Scientist: The target is an alpha/beta fold hydrolase from Enterobacteriaceae, possibly one domain of it: MNTIYERGASPFIPGFELRDVVLENGIMLRVAIGGSGAPLVMLHGHPQNHVTWRKVAPELAKYYTVILPDLRGYGDSSKPASDETHRPYSKRVMANDIVMLMNALQIQTFSFIGDG

The starting antibody Fv is: VH: EVQLVESGPALVKPTQTLTLTCSFSGFSLSTSGVDISWIRQPPGKALEWLALIVVGKEKDYITYSSSLKTRLTISKDTSKSQVVLTMTNMDPVDTATYYCARRSVVGGIVWRGFGLWGRGTLVTVSS VL: QPVLTQPPSASGTPGQRVTISCSGSSSNIGKYLVSWYQQVPGTAPKLLIYGDNKRPSGVPDRFSGSKSATSASLAISGLQSEDEADYYCAADDDSGPLAYVFGGGTKLTVL

Colleague: Every structure and outcome here is a model's prediction, with nothing measured experimentally.

Scientist: Numbering sequentially along each chain, the first mutant swaps heavy E to L at position 58. What happens?

Colleague: Heavy E58, in CDR-H2, lies against target E24, their backbones hydrogen-bonded. The mutant ranks about the same, so the starting design remains the reference, our best so far. Leucine keeps both contacts, probably because a backbone bond asks little of the side chain.

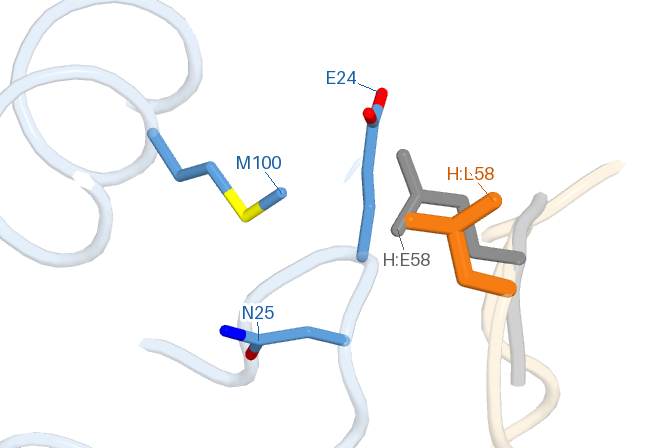
Heavy E to L at position 58, with the old side chain gray, the new one orange, and target E24, N25 and M100 blue. Here and below, any dashes link polar atoms that lie close in one sampled model; some don't hold up in repeat predictions, and the text doesn't count them.

Scientist: What about heavy I to L at position 109?

Colleague: This CDR-H3 isoleucine touches target I4 and E6. The modelled interface improves, making this the reference. Leucine also reaches target R19, so its different branching may fit better, although heavy S32 and G33 lose hydrogen bonds to target M1 and T3.

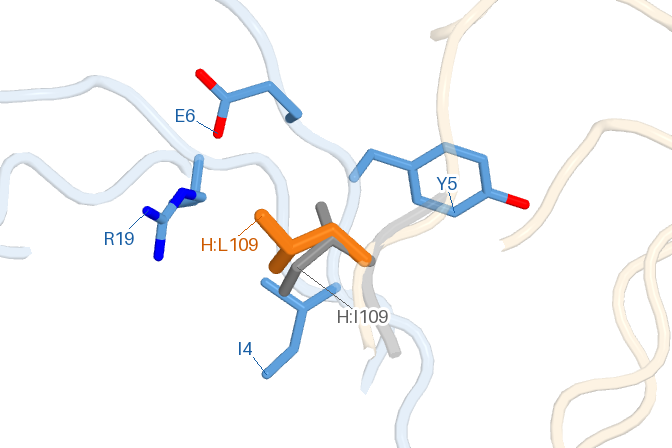
Heavy I to L at position 109, beside target I4, E6 and R19.

Scientist: And heavy D to N at position 35, G to Q at 56 and E to I at 58?

Colleague: Heavy D35, in CDR-H1, hydrogen-bonds to target Y5. In CDR-H2, G56 grazes target E24, while heavy E58 bonds to its backbone. This mutant ranks higher, and all three swaps carry forward. The glutamine lies along target V22, L23 and E24, hydrogen-bonding to the first two backbones. The isoleucine keeps the backbone bond, while the asparagine only brushes Y5. Glutamine's reach is a plausible explanation, but it isn't isolated.

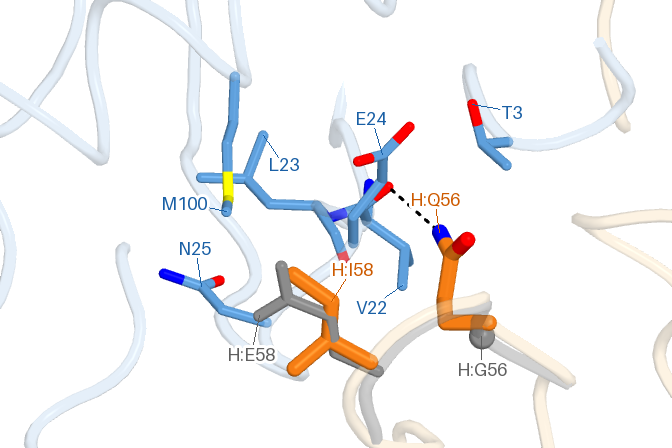
Heavy G to Q at position 56 and E to I at 58, near target V22, L23 and E24.

Scientist: How about heavy W to Y at position 111 and G to A at 113, with light L to F at 98?

Colleague: In CDR-H3, W111 touches target E6 and heavy G113 has no stable contact. Light L98, in CDR-L3, meets target Y5. Predicted binding is essentially unchanged, and the reference stays. Tyrosine still meets E6, alanine stays clear, and phenylalanine adds target M28. Light D92 gains a salt bridge to target R7 as light K31 loses one to target D76, perhaps an even trade.

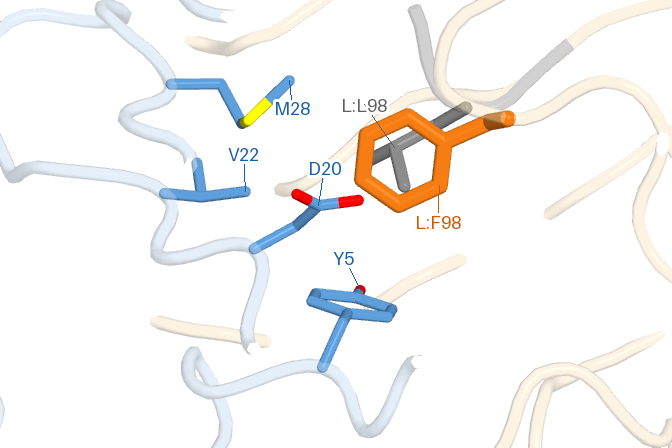
Light L to F at position 98, near target Y5, V22 and M28.

Scientist: What does heavy R to F at position 103 do?

Colleague: That CDR-H3 arginine skims target Y5. The ranking hardly moves, so the swap isn't kept. Phenylalanine also only skims Y5. Elsewhere, light D92 pairs with target R7 while heavy R112 loses its salt bridge to target D20, which may cancel out.

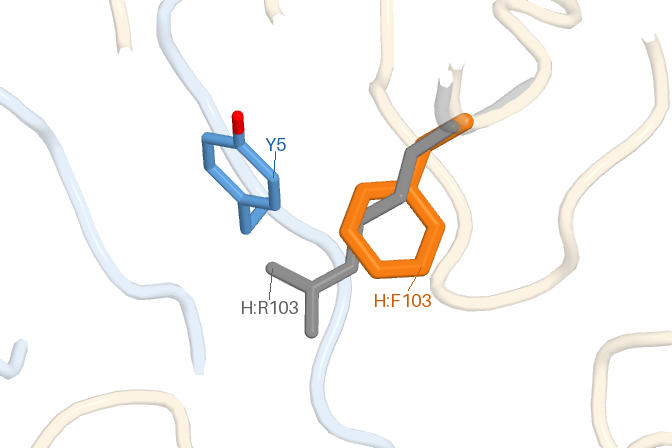
Heavy R to F at position 103, beside target Y5.

Scientist: Suppose it comes with heavy W to Y at position 111 and light D to N at 52?

Colleague: Heavy R103 grazes target Y5, heavy W111 meets target E6, and light D52, in CDR-L2, has no lasting contact. The mutant ranks level with the reference, which stays. Phenylalanine now rests against Y5, tyrosine keeps E6, and asparagine stays clear. Light Y32 gains a hydrogen bond to target R30, possibly offset by heavy R112 losing its bonds to target E6 and D20.

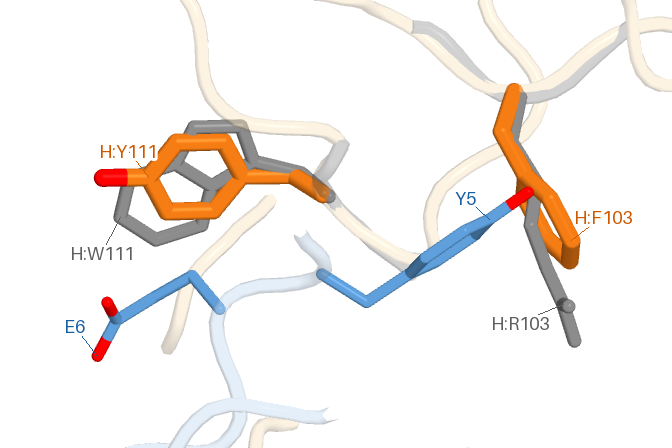
Heavy R to F at position 103 and W to Y at 111, with target Y5 and E6.

Scientist: What of heavy Y to E at position 61, with light Y to S at 32 and L to M at 33?

Colleague: Heavy Y61, in CDR-H2, covers target V22, G26 and M28. In CDR-L1, Y32 touches target R7, and light L33 spans target E6, R7 and G8. The modelled interface deteriorates sharply, so nothing is kept. Methionine preserves the leucine's contacts, but glutamate and serine disengage. Losing two rings and placing a charge by a hydrophobic patch probably hurts, though the effects can't be separated.

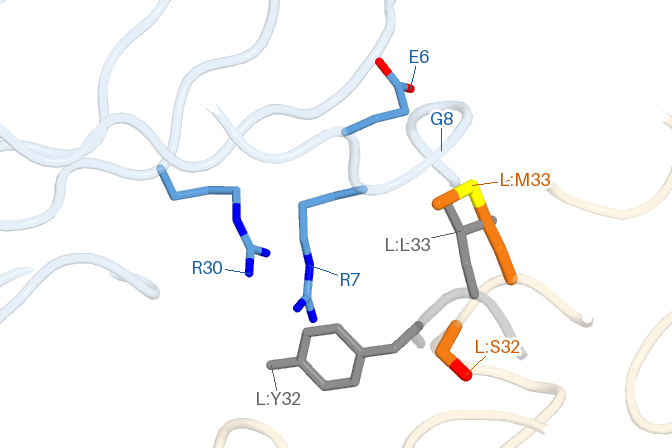
Light Y to S at position 32 and L to M at 33, near target E6, R7 and G8.

Scientist: And heavy I to R at position 58 and W to R at 111, plus light L to I at 98?

Colleague: The old residues touch target E24, E6 and Y5, respectively. This mutant is predicted to bind more weakly and is dropped. Yet heavy R58 adds target M100, heavy R111 forms a salt bridge with E6, and light I98 adds target D20 and M28. These contacts don't explain the loss.

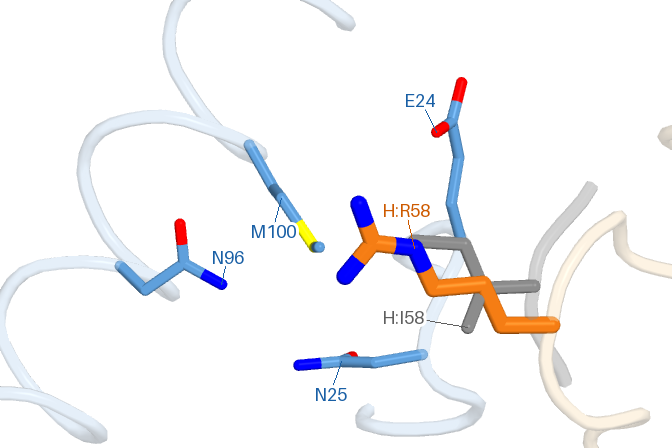
Heavy I to R at position 58, near target E24, N25 and M100.

Scientist: How does light L to F at position 98 fare alone?

Colleague: The leucine sits against target Y5. There is no clear change in rank, and the reference stands. Phenylalanine extends to target V22 and M28, but light K31 again loses its salt bridge to target D76, which may offset the extra packing.

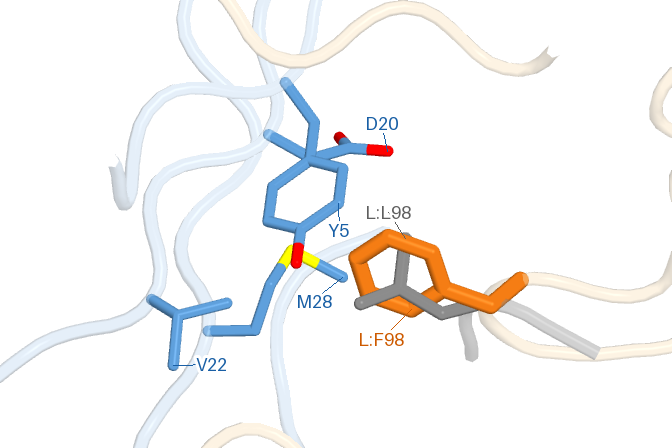
Light L to F at position 98, with target Y5, D20, V22 and M28.

Scientist: What about heavy Y to Q at position 61 and L to V at 109, with light K to H at 31?

Colleague: Heavy Y61 covers target V22, G26 and M28, and heavy L109 meets target I4, E6 and R19. Light K31 pairs with target D76, close to the target's positive R7 and R30. The mutant ranks far lower and is discarded. Glutamine loses M28, the shorter valine loses R19, and histidine gives up the salt bridge, merely grazing R7. Any of these losses could contribute.

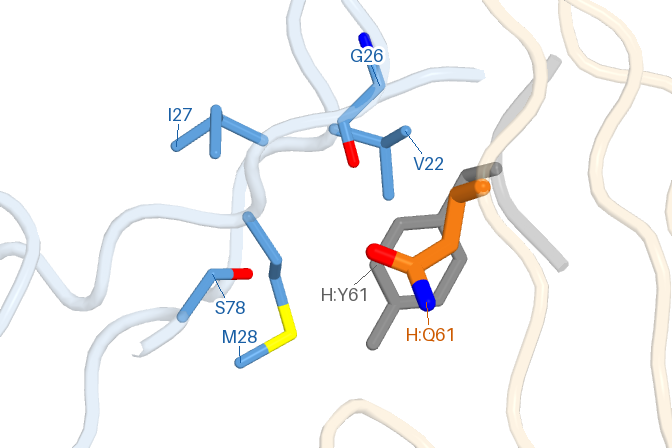
Heavy Y to Q at position 61, near target V22, G26 and M28.

Scientist: And heavy D to N at position 60, Y to T at 61 and V to Q at 110?

Colleague: Heavy D60 brushes target G26, beside the patch under heavy Y61. Heavy V110 touches target N2, I4 and Y5, and pairs backbones with target I4 and E6. The mutant is predicted to bind much more weakly, so the reference holds. Asparagine still brushes G26. Threonine hydrogen-bonds to G26's backbone but loses target V22 and M28. Glutamine bonds to N2's backbone, but the pairing with I4 and E6 disappears. The new polar bonds apparently can't replace the lost packing and backbone alignment.

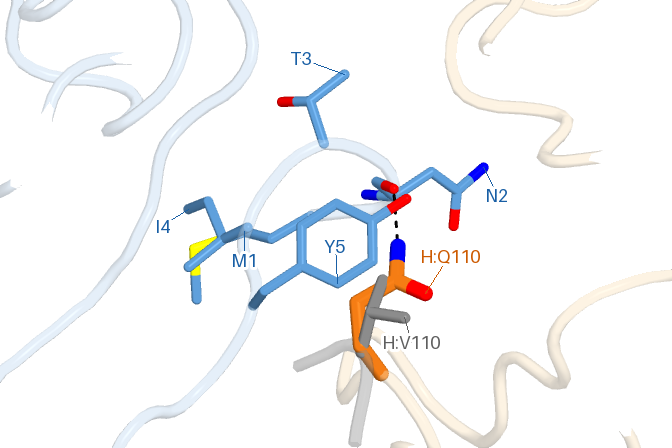
Heavy V to Q at position 110, beside target N2, I4 and Y5.

Scientist: How about heavy R to F at position 103, W to Y at 111 and G to A at 113?

Colleague: The arginine skims target Y5, the tryptophan meets target E6, and the glycine has no persistent contact. The modelled interface improves, and this becomes the reference. Phenylalanine settles against Y5, tyrosine keeps E6, and alanine stays clear. Light Y32 bonds to target R30 and light D92 pairs with target R7, though heavy R112 loses its bonds to target E6 and D20. Each swap has appeared in a neutral mutant, so the combination seems to matter, perhaps with alanine steadying the loop.

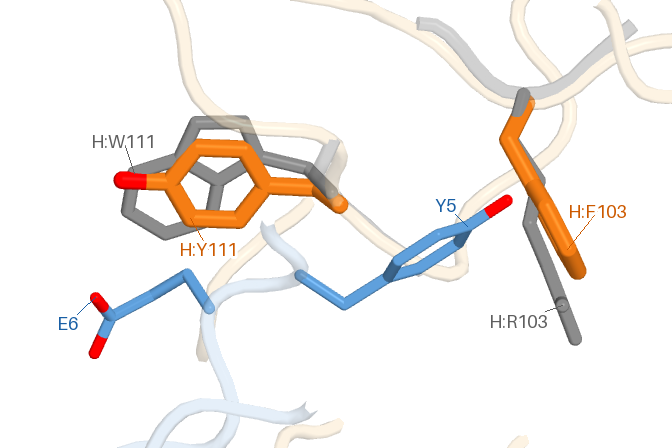
Heavy R to F at position 103 and W to Y at 111, beside target Y5 and E6.

Scientist: What happens with heavy N to D at position 35, L to I at 109 and Y to W at 111?

Colleague: The asparagine grazes target Y5, the leucine touches target I4, E6 and R19, and the tyrosine meets E6. Restoring these starting residues ranks lower, so the reference stays. Aspartate and tryptophan make similar contacts, but isoleucine misses R19, and heavy Q56 loses its bond to target L23. That fits the earlier preference for leucine without isolating it.

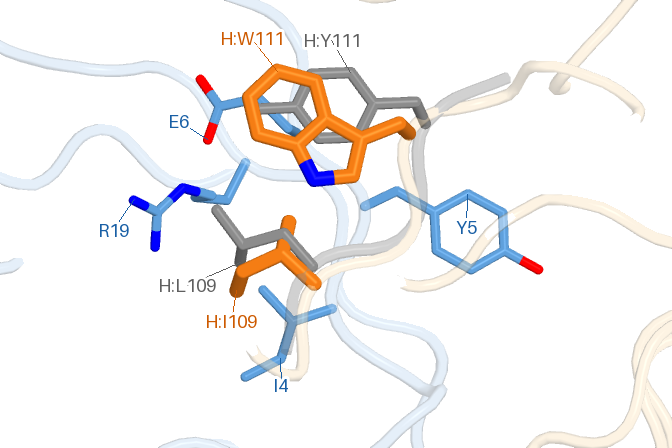
Heavy L to I at position 109 and Y to W at 111, near target I4, E6 and R19.

Scientist: And heavy N to R at position 35?

Colleague: The asparagine lightly brushes target Y5. The modelled interface deteriorates, and the swap is dropped. Arginine only skims target N2 and Y5, so the contacts reveal little. Its bulk and charge may be awkward here without a partner.

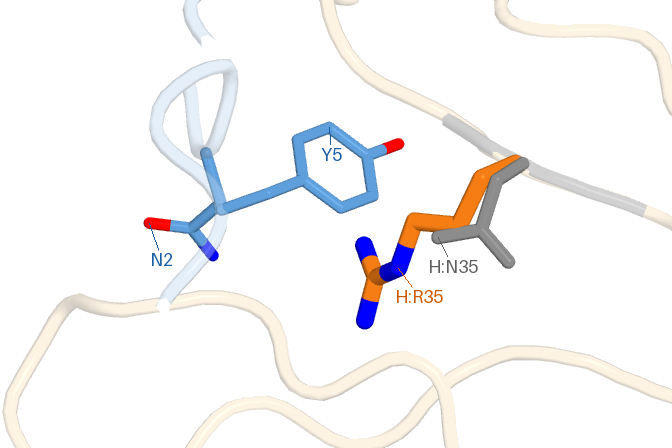
Heavy N to R at position 35, near target N2 and Y5.

Scientist: Which design is best overall?

Colleague: The one with heavy N35, Q56, I58, F103, L109, Y111 and A113 and an unchanged light chain. It ranks far higher than the start, with a confidently predicted interface: VH: EVQLVESGPALVKPTQTLTLTCSFSGFSLSTSGVNISWIRQPPGKALEWLALIVVQKIKDYITYSSSLKTRLTISKDTSKSQVVLTMTNMDPVDTATYYCARFSVVGGLVYRAFGLWGRGTLVTVSS VL: QPVLTQPPSASGTPGQRVTISCSGSSSNIGKYLVSWYQQVPGTAPKLLIYGDNKRPSGVPDRFSGSKSATSASLAISGLQSEDEADYYCAADDDSGPLAYVFGGGTKLTVL

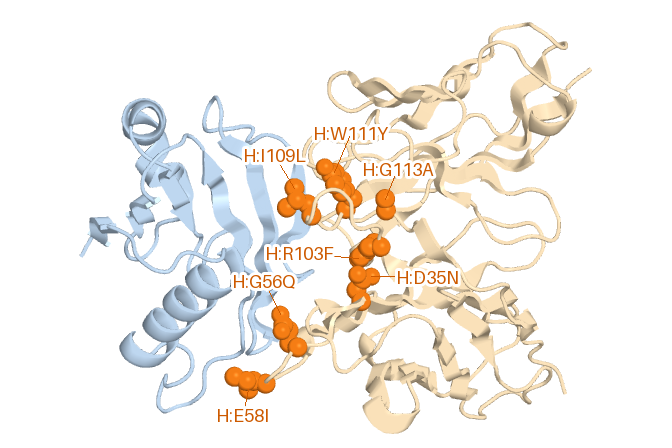
The final complex, with the target pale blue, the binder pale orange and side chains that differ from the start as orange spheres.

Scientist: So what does this target want from a binder?

Colleague: The predictions favor two stretches of backbone pairing: heavy V110 with target I4 and E6, and heavy I58 and K59 with target E24 and G26. Around them, they favor leucine at heavy 109 reaching target R19, glutamine at heavy 56 bonding to the target's backbone, and an aromatic ring at heavy 61 over target V22 and M28. Heavy F103, Y111 and A113 help as a set. In the best model, light Y32 and L33 cover target R7, while light D92 and K31 supply opposite charges for target R7 and D76.

They argue against arginine at heavy 35, and against mutants that strip the ring from heavy 61 or break the pairing at heavy 110, though those changes always come with other swaps. Extra contacts alone, even a salt bridge, don't ensure tighter predicted binding.